# A Nanobody against PqqD, Swap by Swap

The target is coenzyme PQQ synthesis protein D (PqqD), from the unclassified Parcubacteria group.

Target sequence: MSKTRPLIDDKKAKIGKSSLFKKTDEGLFVVNLKTGLYYTINGSGEHIWLAIKKGKKPRQIVKDLAKRFRIKIEKAEREVVSYLEKLEKEKLIIRCR

Starting nanobody, the binder: QVQLVESGGGLVQAGGSLRLSCAASGSTSGIKGMGWYRQAPGKQRELVAVIRLSGDPIYADSVEGRSTISSDNAKNTVYLQLSSLKPEDTAVYYCNARVKTGDDLSVHDLYWGQGTQVTVSS

Here is the predicted structure of the unmutated complex.
């Protein structure tokens, strides 16, 4: 048992059908059509969002984020896991089962 | 607190146009975006258009090309120009405003107007 860190669930997420977005100077302007809530998504969140749109699996998103932002893979994994949970809580994405 | 008052609704013939207005009052300095939603009888409320006050609009597919959302920030007012109206556009149109109070995705105050009726006759 060499690693005890929980492995990321690598099943794809996808942008919810009720989620619209547009690139702006401040990042992504995102709208949840069902709740009426608006969001600005920027920085690493913007990178994660666009990777989901391209259909990348969570582990690939972690690798891309770590490389893009020059951070340790373990830190990138924590950020991706946390952000996917936030997006799902806001009903902006759907986690595949 | 934010109060929203819609106006400009009414009866119009198919193919016609209407301009809806939504004026915000009260504690308006925190408003980050405003939008228009509609609800037809027996249907769920659906988005028509939203705009950030910086001028970045998003439109629902059902009204793209037939609507324009704009804002007058000096008056804290957002407008929805509807054109080429069809009987299926008949609905109560609601304005809303989002006031962000933090930098968290889960923190938002959302205010709704009372609605204005749009009726399109065939």
């Amino acid at each position: 048992m060499s690693k005890t860190r929980p492995l990321i669930d690598d099943k794809k997420a996808k942008i919810g059908k009720s989620s619209l977005f547009k690139k702006t100077d401040e990042g992504l302007f995102v709208v949840n059509l069902k709740t009426g809530l608006y969001y600005t998504i920027n920085g690493s969140g913007e990178h994660i969002w666009l990777a989901i749109k391209k259909g990348k699996k969570p582990r690939q998103i972690v690798k891309d984020l770590a490389k893009r932002f020059r951070i340790k893979i373990e830190k990138a994994e924590r950020e991706v896991v946390s952000y996917l949970e936030k997006l799902e809580k806001e009903k902006l994405i759907i986690r595949c089962r | 607190q934010v109060q929203l008052v819609e106006s400009g609704g009414g009866l119009v013939q198919a193919g016609g146009s209407l301009r809806l207005s939504c004026a915000a009052s009260g504690s308006t300095s925190g408003i980050k975006g405003m939008g228009w939603y509609r609800q037809a009888p027996g249907k769920q409320r659906e988005l028509v258009a939203v705009i950030r006050l910086s001028g970045d609009p998003i439109y629902a597919d059902s009204v793209e090309g037939r609507s324009t959302i704009s804002s007058d920030n000096a008056k804290n007012t957002v407008y929805l120009q509807l054109s080429s109206l069809k009987p299926e556009d008949t609905a109560v149109y609601y304005c809303n405003a989002r006031v962000k109070t933090g930098d968290d995705l889960s923190v938002h105050d959302l205010y709704w107007g009372q609605g204005t009726q749009v009726t399109v006759s065939s």

Every structure and every effect on binding described here is computed, not measured in a laboratory. Residues are numbered sequentially along each chain as shown.

## CDR2 and CDR3 over the target's strands

Step 1 makes two swaps: tyrosine in place of Ile58 and valine in place of His108. In the starting nanobody, Ile58 sits in CDR2 and packs against the target's Leu20, Phe21, Lys22, Phe29 and Val31. His108, in CDR3, lies against the target's Leu37 and Tyr39. The pair is predicted to diminish binding, so the starting design remains the current lead. The model does not settle on a reliable position for either new side chain. One plausible reason is that tyrosine brings extra bulk and a polar hydroxyl to a mostly hydrophobic patch, though the two swaps cannot be separated.

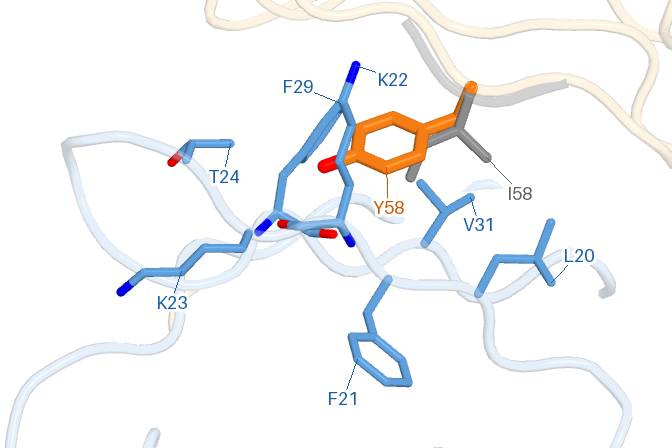
Tyrosine in place of the nanobody's Ile58, laid onto the earlier design's pose near target residues Leu20, Phe21, Phe29 and Val31; the old side chain is gray, the new one orange and the target's residues blue. Throughout, dashed lines are the polar contacts of just the one model drawn; only those that persist from model to model count as bonds in the text.

Step 2 stays in CDR3 with three swaps: arginine in place of Asn96, leucine in place of Arg98, and valine in place of Leu105. Asn96 hydrogen-bonds to the target's Tyr38. The side chain of Arg98 hydrogen-bonds to the backbone of that same tyrosine and packs against it, while Leu105 rests on the target's Tyr39, Ile41 and Tyr83. The triple variant ranks lower in silico, and all three original residues stay. Its new contacts cannot be read with confidence. Leucine cannot form the hydrogen bond that arginine's side chain makes, which may be part of the cost.

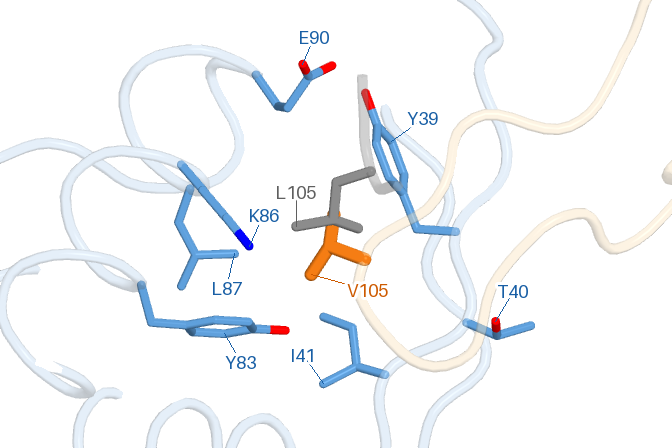
Valine in place of the nanobody's Leu105, near target residues Tyr39, Ile41 and Tyr83.

Step 3 puts tryptophan in place of two CDR2 residues, Val50 and Ile58. Val50 packs on the target's Phe29, Val31 and Tyr38, next to the strand residues that Ile58 covers. The double swap underperforms the current lead in silico, and valine and isoleucine are kept. No dependable placement emerges for the tryptophans. Both are hydrophobic, so a lack of greasy character is not the likely problem; their size probably is, in a space that suits smaller side chains.

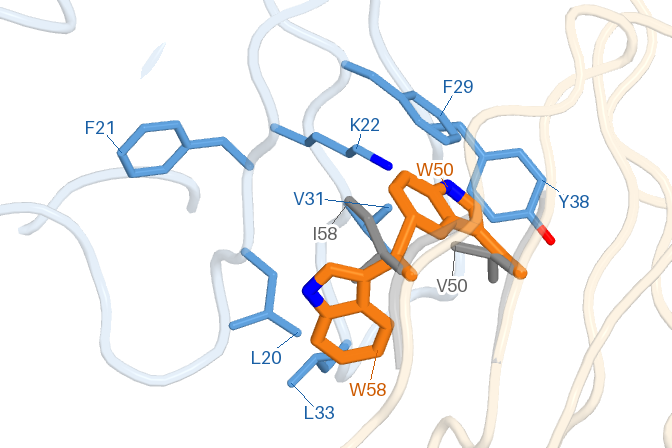
Tryptophan in place of the nanobody's Val50 and Ile58, laid onto the earlier design's pose near target residues Phe21, Phe29, Val31 and Tyr38.

## CDR2 and the CDR3 loop

Step 4 is a single swap: threonine in place of Ile51. This CDR2 residue only grazes the target's Phe29. The change is predicted to boost binding by a large margin, and Thr51 is carried forward in the new current lead. Yet threonine makes the same glancing contact with Phe29 that isoleucine did. The contacts therefore do not explain the gain.

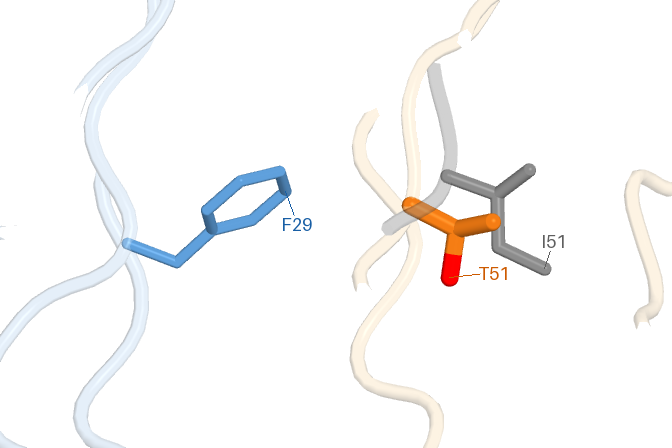
Threonine in place of the nanobody's Ile51, near target residue Phe29.

Step 5 combines asparagine in place of Asp56, glutamine in place of Ile58, and proline in place of Asp103. Asp56, in CDR2, packs on the target's Thr24, and Ile58 still covers Leu20, Phe21, Lys22, Phe29 and Val31. Asp103, in CDR3, has no lasting partner on the target. This variant ranks far lower, so none of its swaps is kept. Its binding pose is too uncertain to list new contacts. Glutamine's polar side chain is a poor match for the hydrophobic residues beneath position 58, a likely contributor, but the shares of the other two swaps are unknown.

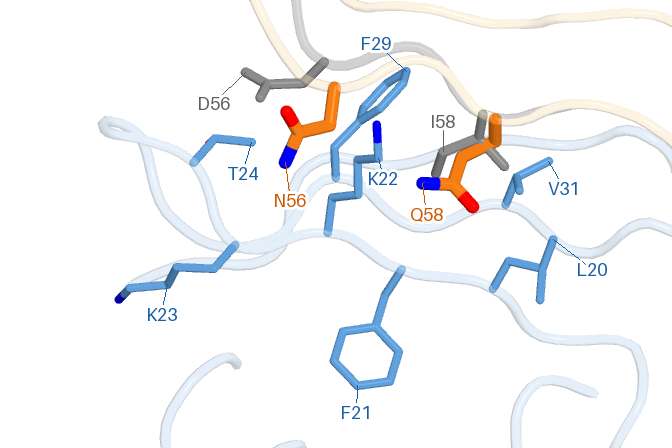
Asparagine in place of the nanobody's Asp56 and glutamine in place of its Ile58, laid onto the earlier design's pose near target residues Leu20, Phe21, Thr24 and Phe29.

Step 6 returns to CDR3, with leucine in place of Arg98, proline in place of Gly102, and aspartate in place of Leu110. Arg98 meets the target's Tyr38 through hydrogen bonds from both its backbone and its side chain, and also packs on it. Gly102 has no steady contact, and Leu110 packs on Tyr38. Predicted binding drops sharply, and the current lead stands. The model gives no trustworthy view of the altered loop. Aspartate probably costs something by putting a charge where leucine offered a hydrophobic surface, but the step does not isolate it.

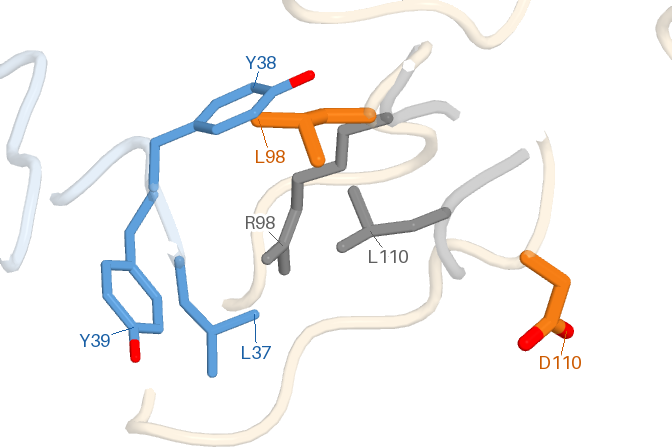
Leucine in place of the nanobody's Arg98 and aspartate in place of its Leu110, laid onto the earlier design's pose near target residues Leu37, Tyr38 and Tyr39.

Step 7 tests one CDR3 residue alone: serine in place of Asp103. The aspartate still has no steady contact with the target. Even so, the variant underperforms by a wide margin in silico, and Asp103 stays. Serine's position is not modelled with confidence. The swap removes a negative charge, but nothing in the contacts shows why that should matter here.

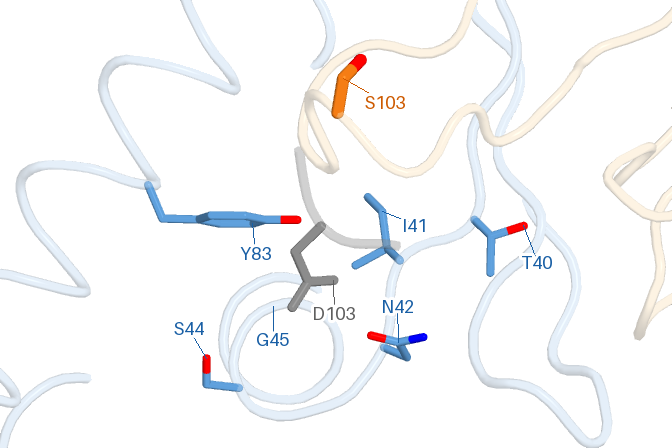
Serine in place of the nanobody's Asp103, laid onto the earlier design's pose near target residues Thr40, Ile41, Asn42 and Tyr83.

## CDR1 and the charged end of CDR2

Step 8 pairs phenylalanine in place of Lys32 with aspartate in place of Arg52. Lys32, in CDR1, has no steady target contact. Arg52, in CDR2, packs on the target's Thr24 and Phe29 and forms salt bridges with Asp25 and Glu26. The pair outperforms the current lead in silico, and both swaps are carried forward. Phe32 now packs on the target's Phe29, Tyr38, Tyr39 and Thr40, while Asp52 keeps Phe29 and forms a salt bridge with Lys22 instead. An aromatic side chain suits this tyrosine-rich surface, which probably helps, though the step cannot divide the credit.

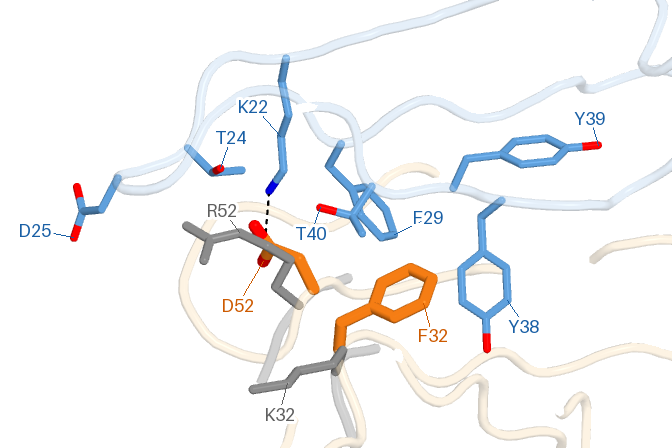
Phenylalanine in place of the nanobody's Lys32 and aspartate in place of its Arg52, near target residues Lys22, Phe29, Tyr38 and Tyr39.

Step 9 changes two CDR1 glycines and one CDR3 residue: aspartate in place of Gly33, alanine in place of Gly35, and glycine in place of Asp104. Gly33 hydrogen-bonds to the target's Tyr38 through its backbone, and Gly35 just reaches the same tyrosine. Asp104 has no steady contact. The combination ranks far lower, so all three residues are restored. Its new interface is not resolved. Adding side chains where glycine has none may crowd the approach to Tyr38, but the loss cannot be pinned on any one swap.

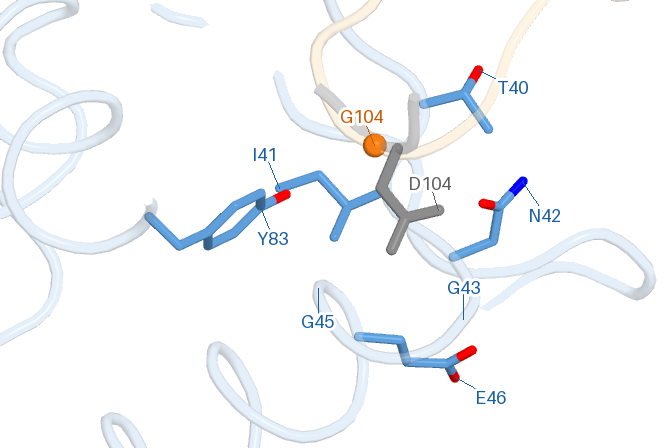
Glycine in place of the nanobody's Asp104, near target residues Thr40, Ile41, Asn42 and Tyr83.

Step 10 introduces tyrosine in place of Asp52, phenylalanine in place of Pro57, and asparagine in place of Ala97. Asp52 holds its salt bridge to the target's Lys22 and packs on Phe29. Pro57, also in CDR2, touches Lys22 lightly, as Ala97 in CDR3 does Tyr38. Together the swaps are predicted to diminish binding greatly, and the current lead is unchanged. The new side chains have no reliable placement. All three are larger than those they replace, so crowding is a reasonable suspicion.

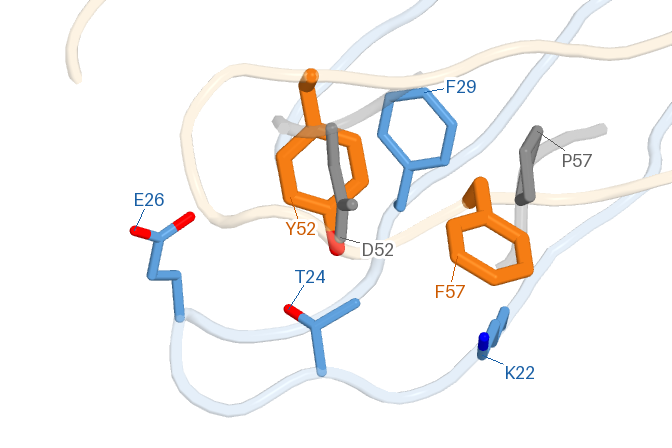
Tyrosine in place of the nanobody's Asp52 and phenylalanine in place of its Pro57, near target residues Lys22, Thr24, Glu26 and Phe29.

## Position 52 and its neighbours

Step 11 puts asparagine in place of Asp52, threonine in place of Val99, and tyrosine in place of Val107. Asp52 has the contacts just described; the two CDR3 valines have no steady contact with the target. The triple variant ranks higher, and all three swaps join the current lead. Asn52 keeps its packing on the target's Phe29 but gives up the salt bridge with Lys22. Thr99 and Tyr107 still make no steady contact. Nearby, Asp56 packs on Thr24 again and Ile58 regains Phe21. The salt bridge therefore seems dispensable, but which swap brings the gain is unclear.

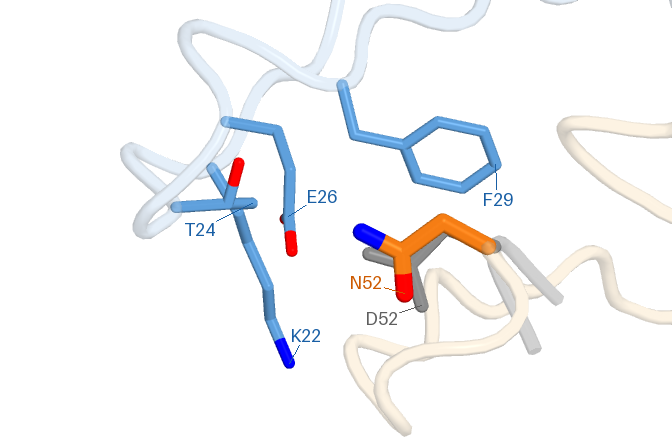
Asparagine in place of the nanobody's Asp52, near target residues Lys22, Thr24, Glu26 and Phe29.

Step 12 places isoleucine in place of Phe32 and phenylalanine in place of Tyr59. Phe32 packs on the target's Tyr38, Tyr39 and Thr40, while Tyr59, in CDR2, brushes Leu20. The double variant falls far behind in silico, and both original residues remain. Ile32 reaches only Tyr39, and Phe59 has no steady contact. Ile58 also loses Phe21, and Lys100 loses Thr40. Isoleucine is hydrophobic but lacks an aromatic ring, which may explain its poorer cover of the two tyrosines; the part played by position 59 is unresolved.

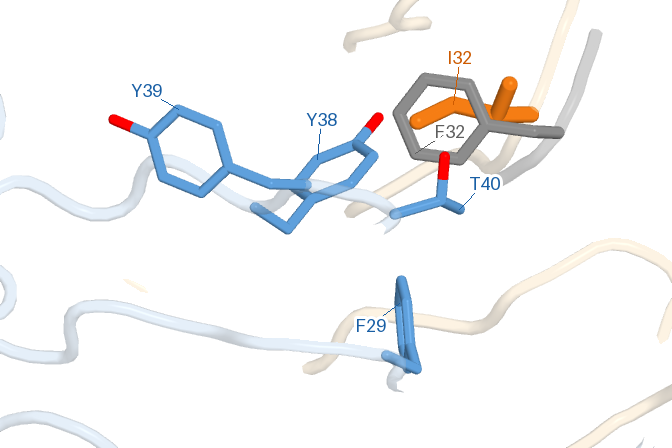
Isoleucine in place of the nanobody's Phe32, near target residues Phe29, Tyr38, Tyr39 and Thr40.

Step 13 restores aspartate in place of Asn52 and adds proline in place of Tyr107. Asn52 packs on the target's Phe29, and Tyr107 has no steady contact. The pair ranks lower, so Asn52 and Tyr107 stay. Asp52 does recover its salt bridge with Lys22, but Asp56 loses Thr24 and Ile58 loses Phe21. The new charge pairing apparently does not make up for the other changes, though proline may share the blame.

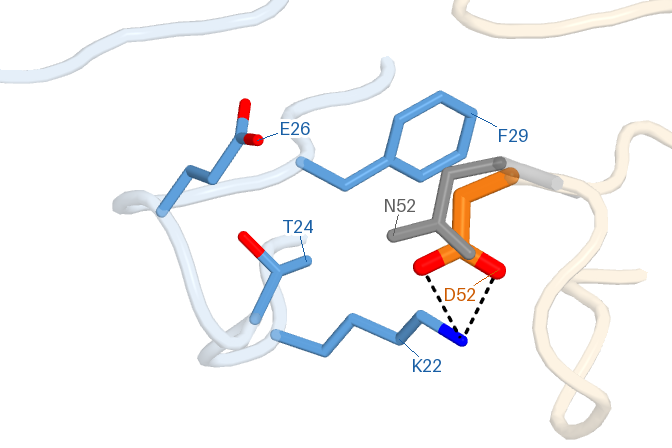
Aspartate in place of the nanobody's Asn52, near target residues Lys22, Thr24, Glu26 and Phe29.

Step 14 isolates position 52, with leucine in place of Asn52, whose one steady contact is the target's Phe29. The swap is predicted to diminish binding, and asparagine is retained. Leucine packs on both Thr24 and Phe29, and Lys100 gains a hydrogen bond to Thr40. Meanwhile, Val50 loses Val31, and Ile58 loses Leu20 and Phe21. Leucine's added hydrophobic contact probably does not repay the weaker packing next door.

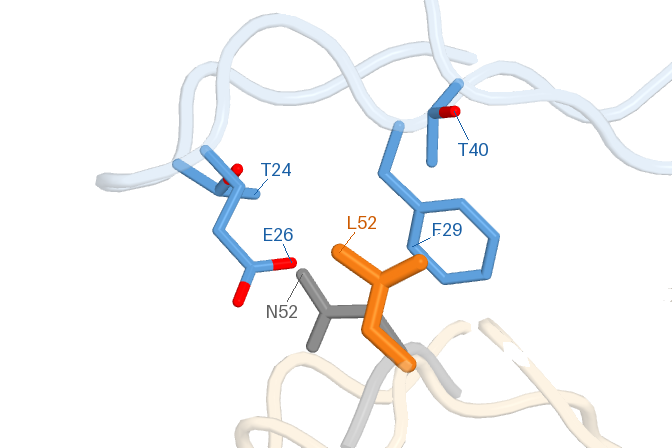
Leucine in place of the nanobody's Asn52, near target residues Thr24, Glu26, Phe29 and Thr40.

Step 15 combines glutamate in place of Gly35, isoleucine in place of Val50, and histidine in place of Asn52. Gly35 lightly meets the target's Tyr38; Val50 packs on Phe29, Val31 and Tyr38; Asn52 packs on Phe29. Predicted binding falls steeply, and none of the three is adopted. The model offers no firm contacts for them. Glutamate adds both bulk and charge where glycine has no side chain, a likely source of trouble, but the other swaps are not cleared.

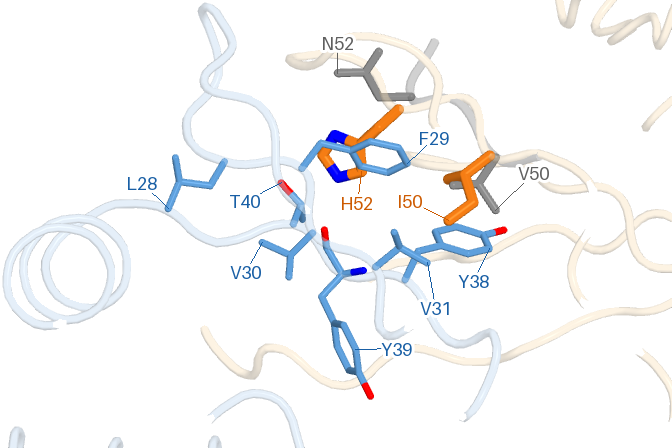
Isoleucine in place of the nanobody's Val50 and histidine in place of its Asn52, laid onto the earlier design's pose near target residues Phe29, Val31 and Tyr38.

## Around Tyr38 and Thr40

Step 16 uses leucine in place of Asn52, serine in place of Asn96, and arginine in place of Lys100. Asn96 hydrogen-bonds to the target's Tyr38 and packs on it, and Lys100, also in CDR3, packs on Thr40. The set ranks far lower, and the current lead holds. Leu52 reaches Thr24, Phe29 and Thr40, and Arg100 hydrogen-bonds to Thr40, but Ser96 hardly meets Tyr38. Serine's shorter side chain may account for that lost contact. Leucine alone brought a smaller predicted loss, so the other swaps probably add to the damage.

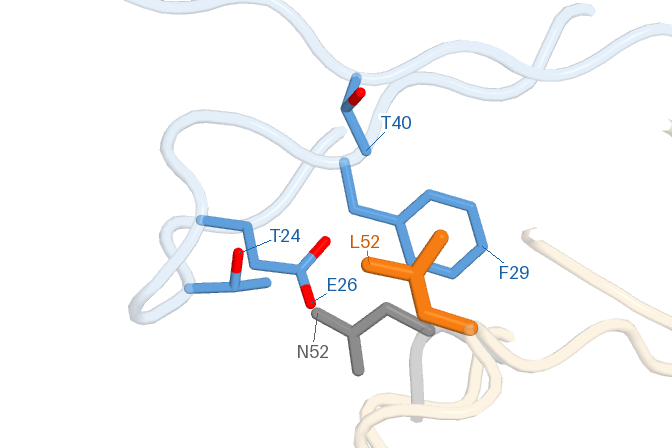
Leucine in place of the nanobody's Asn52, near target residues Thr24, Glu26, Phe29 and Thr40.

Step 17 puts serine in place of Val50 and aspartate in place of Asn96. Val50 covers the target's Phe29, Val31 and Tyr38, and Asn96 bonds to and packs on Tyr38. The pair underperforms badly in silico, so valine and asparagine stay. No clear set of new contacts emerges. Serine is small and polar, a weak substitute for valine against hydrophobic neighbours, though aspartate's share is unknown.

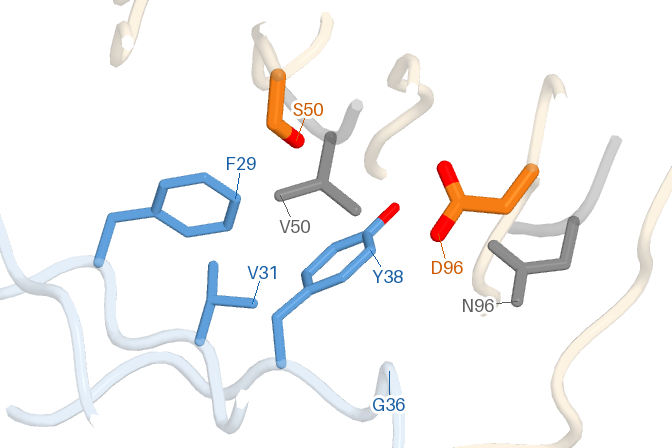
Serine in place of the nanobody's Val50 and aspartate in place of its Asn96, near target residues Phe29, Val31 and Tyr38.

Step 18 tests CDR1 alone, with lysine in place of Phe32, which packs on the target's Tyr38, Tyr39 and Thr40. The variant ranks far lower, and phenylalanine is kept. Lys32 makes no steady contact, and Lys100 loses its packing on Thr40. A charged, non-aromatic side chain probably cannot replace phenylalanine's packing on the tyrosines.

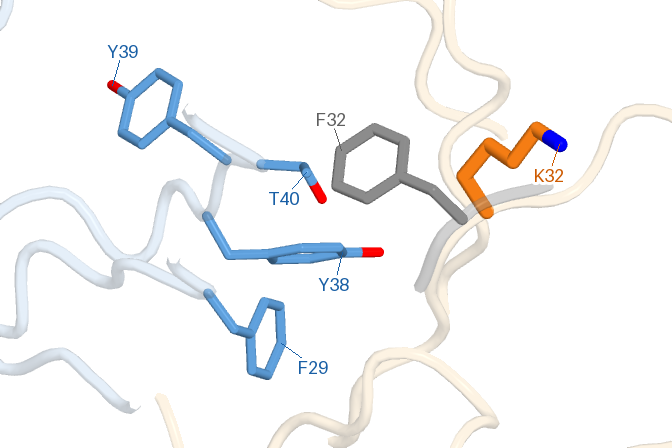
Lysine in place of the nanobody's Phe32, near target residues Phe29, Tyr38, Tyr39 and Thr40.

## The whole interface

The overall best is the lead set at step 11. It differs from the starting nanobody by Phe32, Thr51, Asn52, Thr99 and Tyr107, and is predicted to bind far better.

Final nanobody: QVQLVESGGGLVQAGGSLRLSCAASGSTSGIFGMGWYRQAPGKQRELVAVTNLSGDPIYADSVEGRSTISSDNAKNTVYLQLSSLKPEDTAVYYCNARTKTGDDLSYHDLYWGQGTQVTVSS

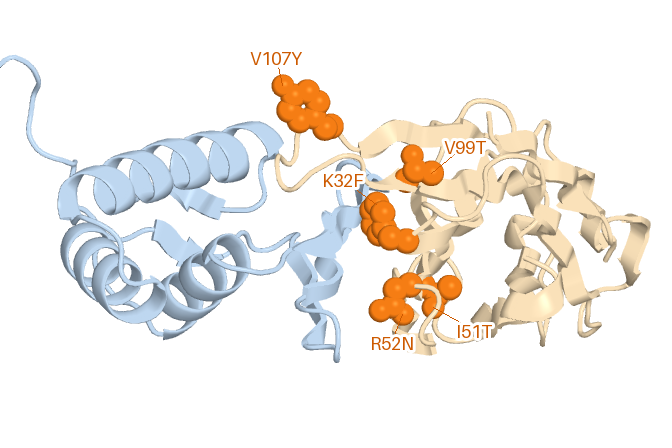
The whole final complex, with the target in pale blue, the nanobody in pale orange, and the side chains that differ from the start shown as orange spheres.

## What this target wants from a binder

The predictions favor a compact hydrophobic CDR2 against the target's strands: Ile58 over Leu20, Phe21, Phe29 and Val31, with Val50 beside it. Larger or polar replacements at both positions fall, though always in company. Position 32 wants an aromatic side chain for Tyr38 and Tyr39; lysine fails there on its own, and isoleucine fails alongside another swap.

At position 52, asparagine is the best supported choice. Leucine alone is worse, while the case against aspartate is less certain. Thr51 has strong predicted support but no explanation in the contacts.

In CDR3, the predictions favor keeping Asn96 and Arg98 for Tyr38, and Leu105 for the hydrophobic patch around Tyr39, Ile41 and Tyr83. Asp103 also deserves protection, although its role is unexplained. Asp104 forms a salt bridge with the target's Lys86 in the final model, which is a reason to keep its charge.

What to avoid is bulk at Gly33 and Gly35, polar side chains over the hydrophobic strands, and the assumption that one more contact or salt bridge means stronger predicted binding.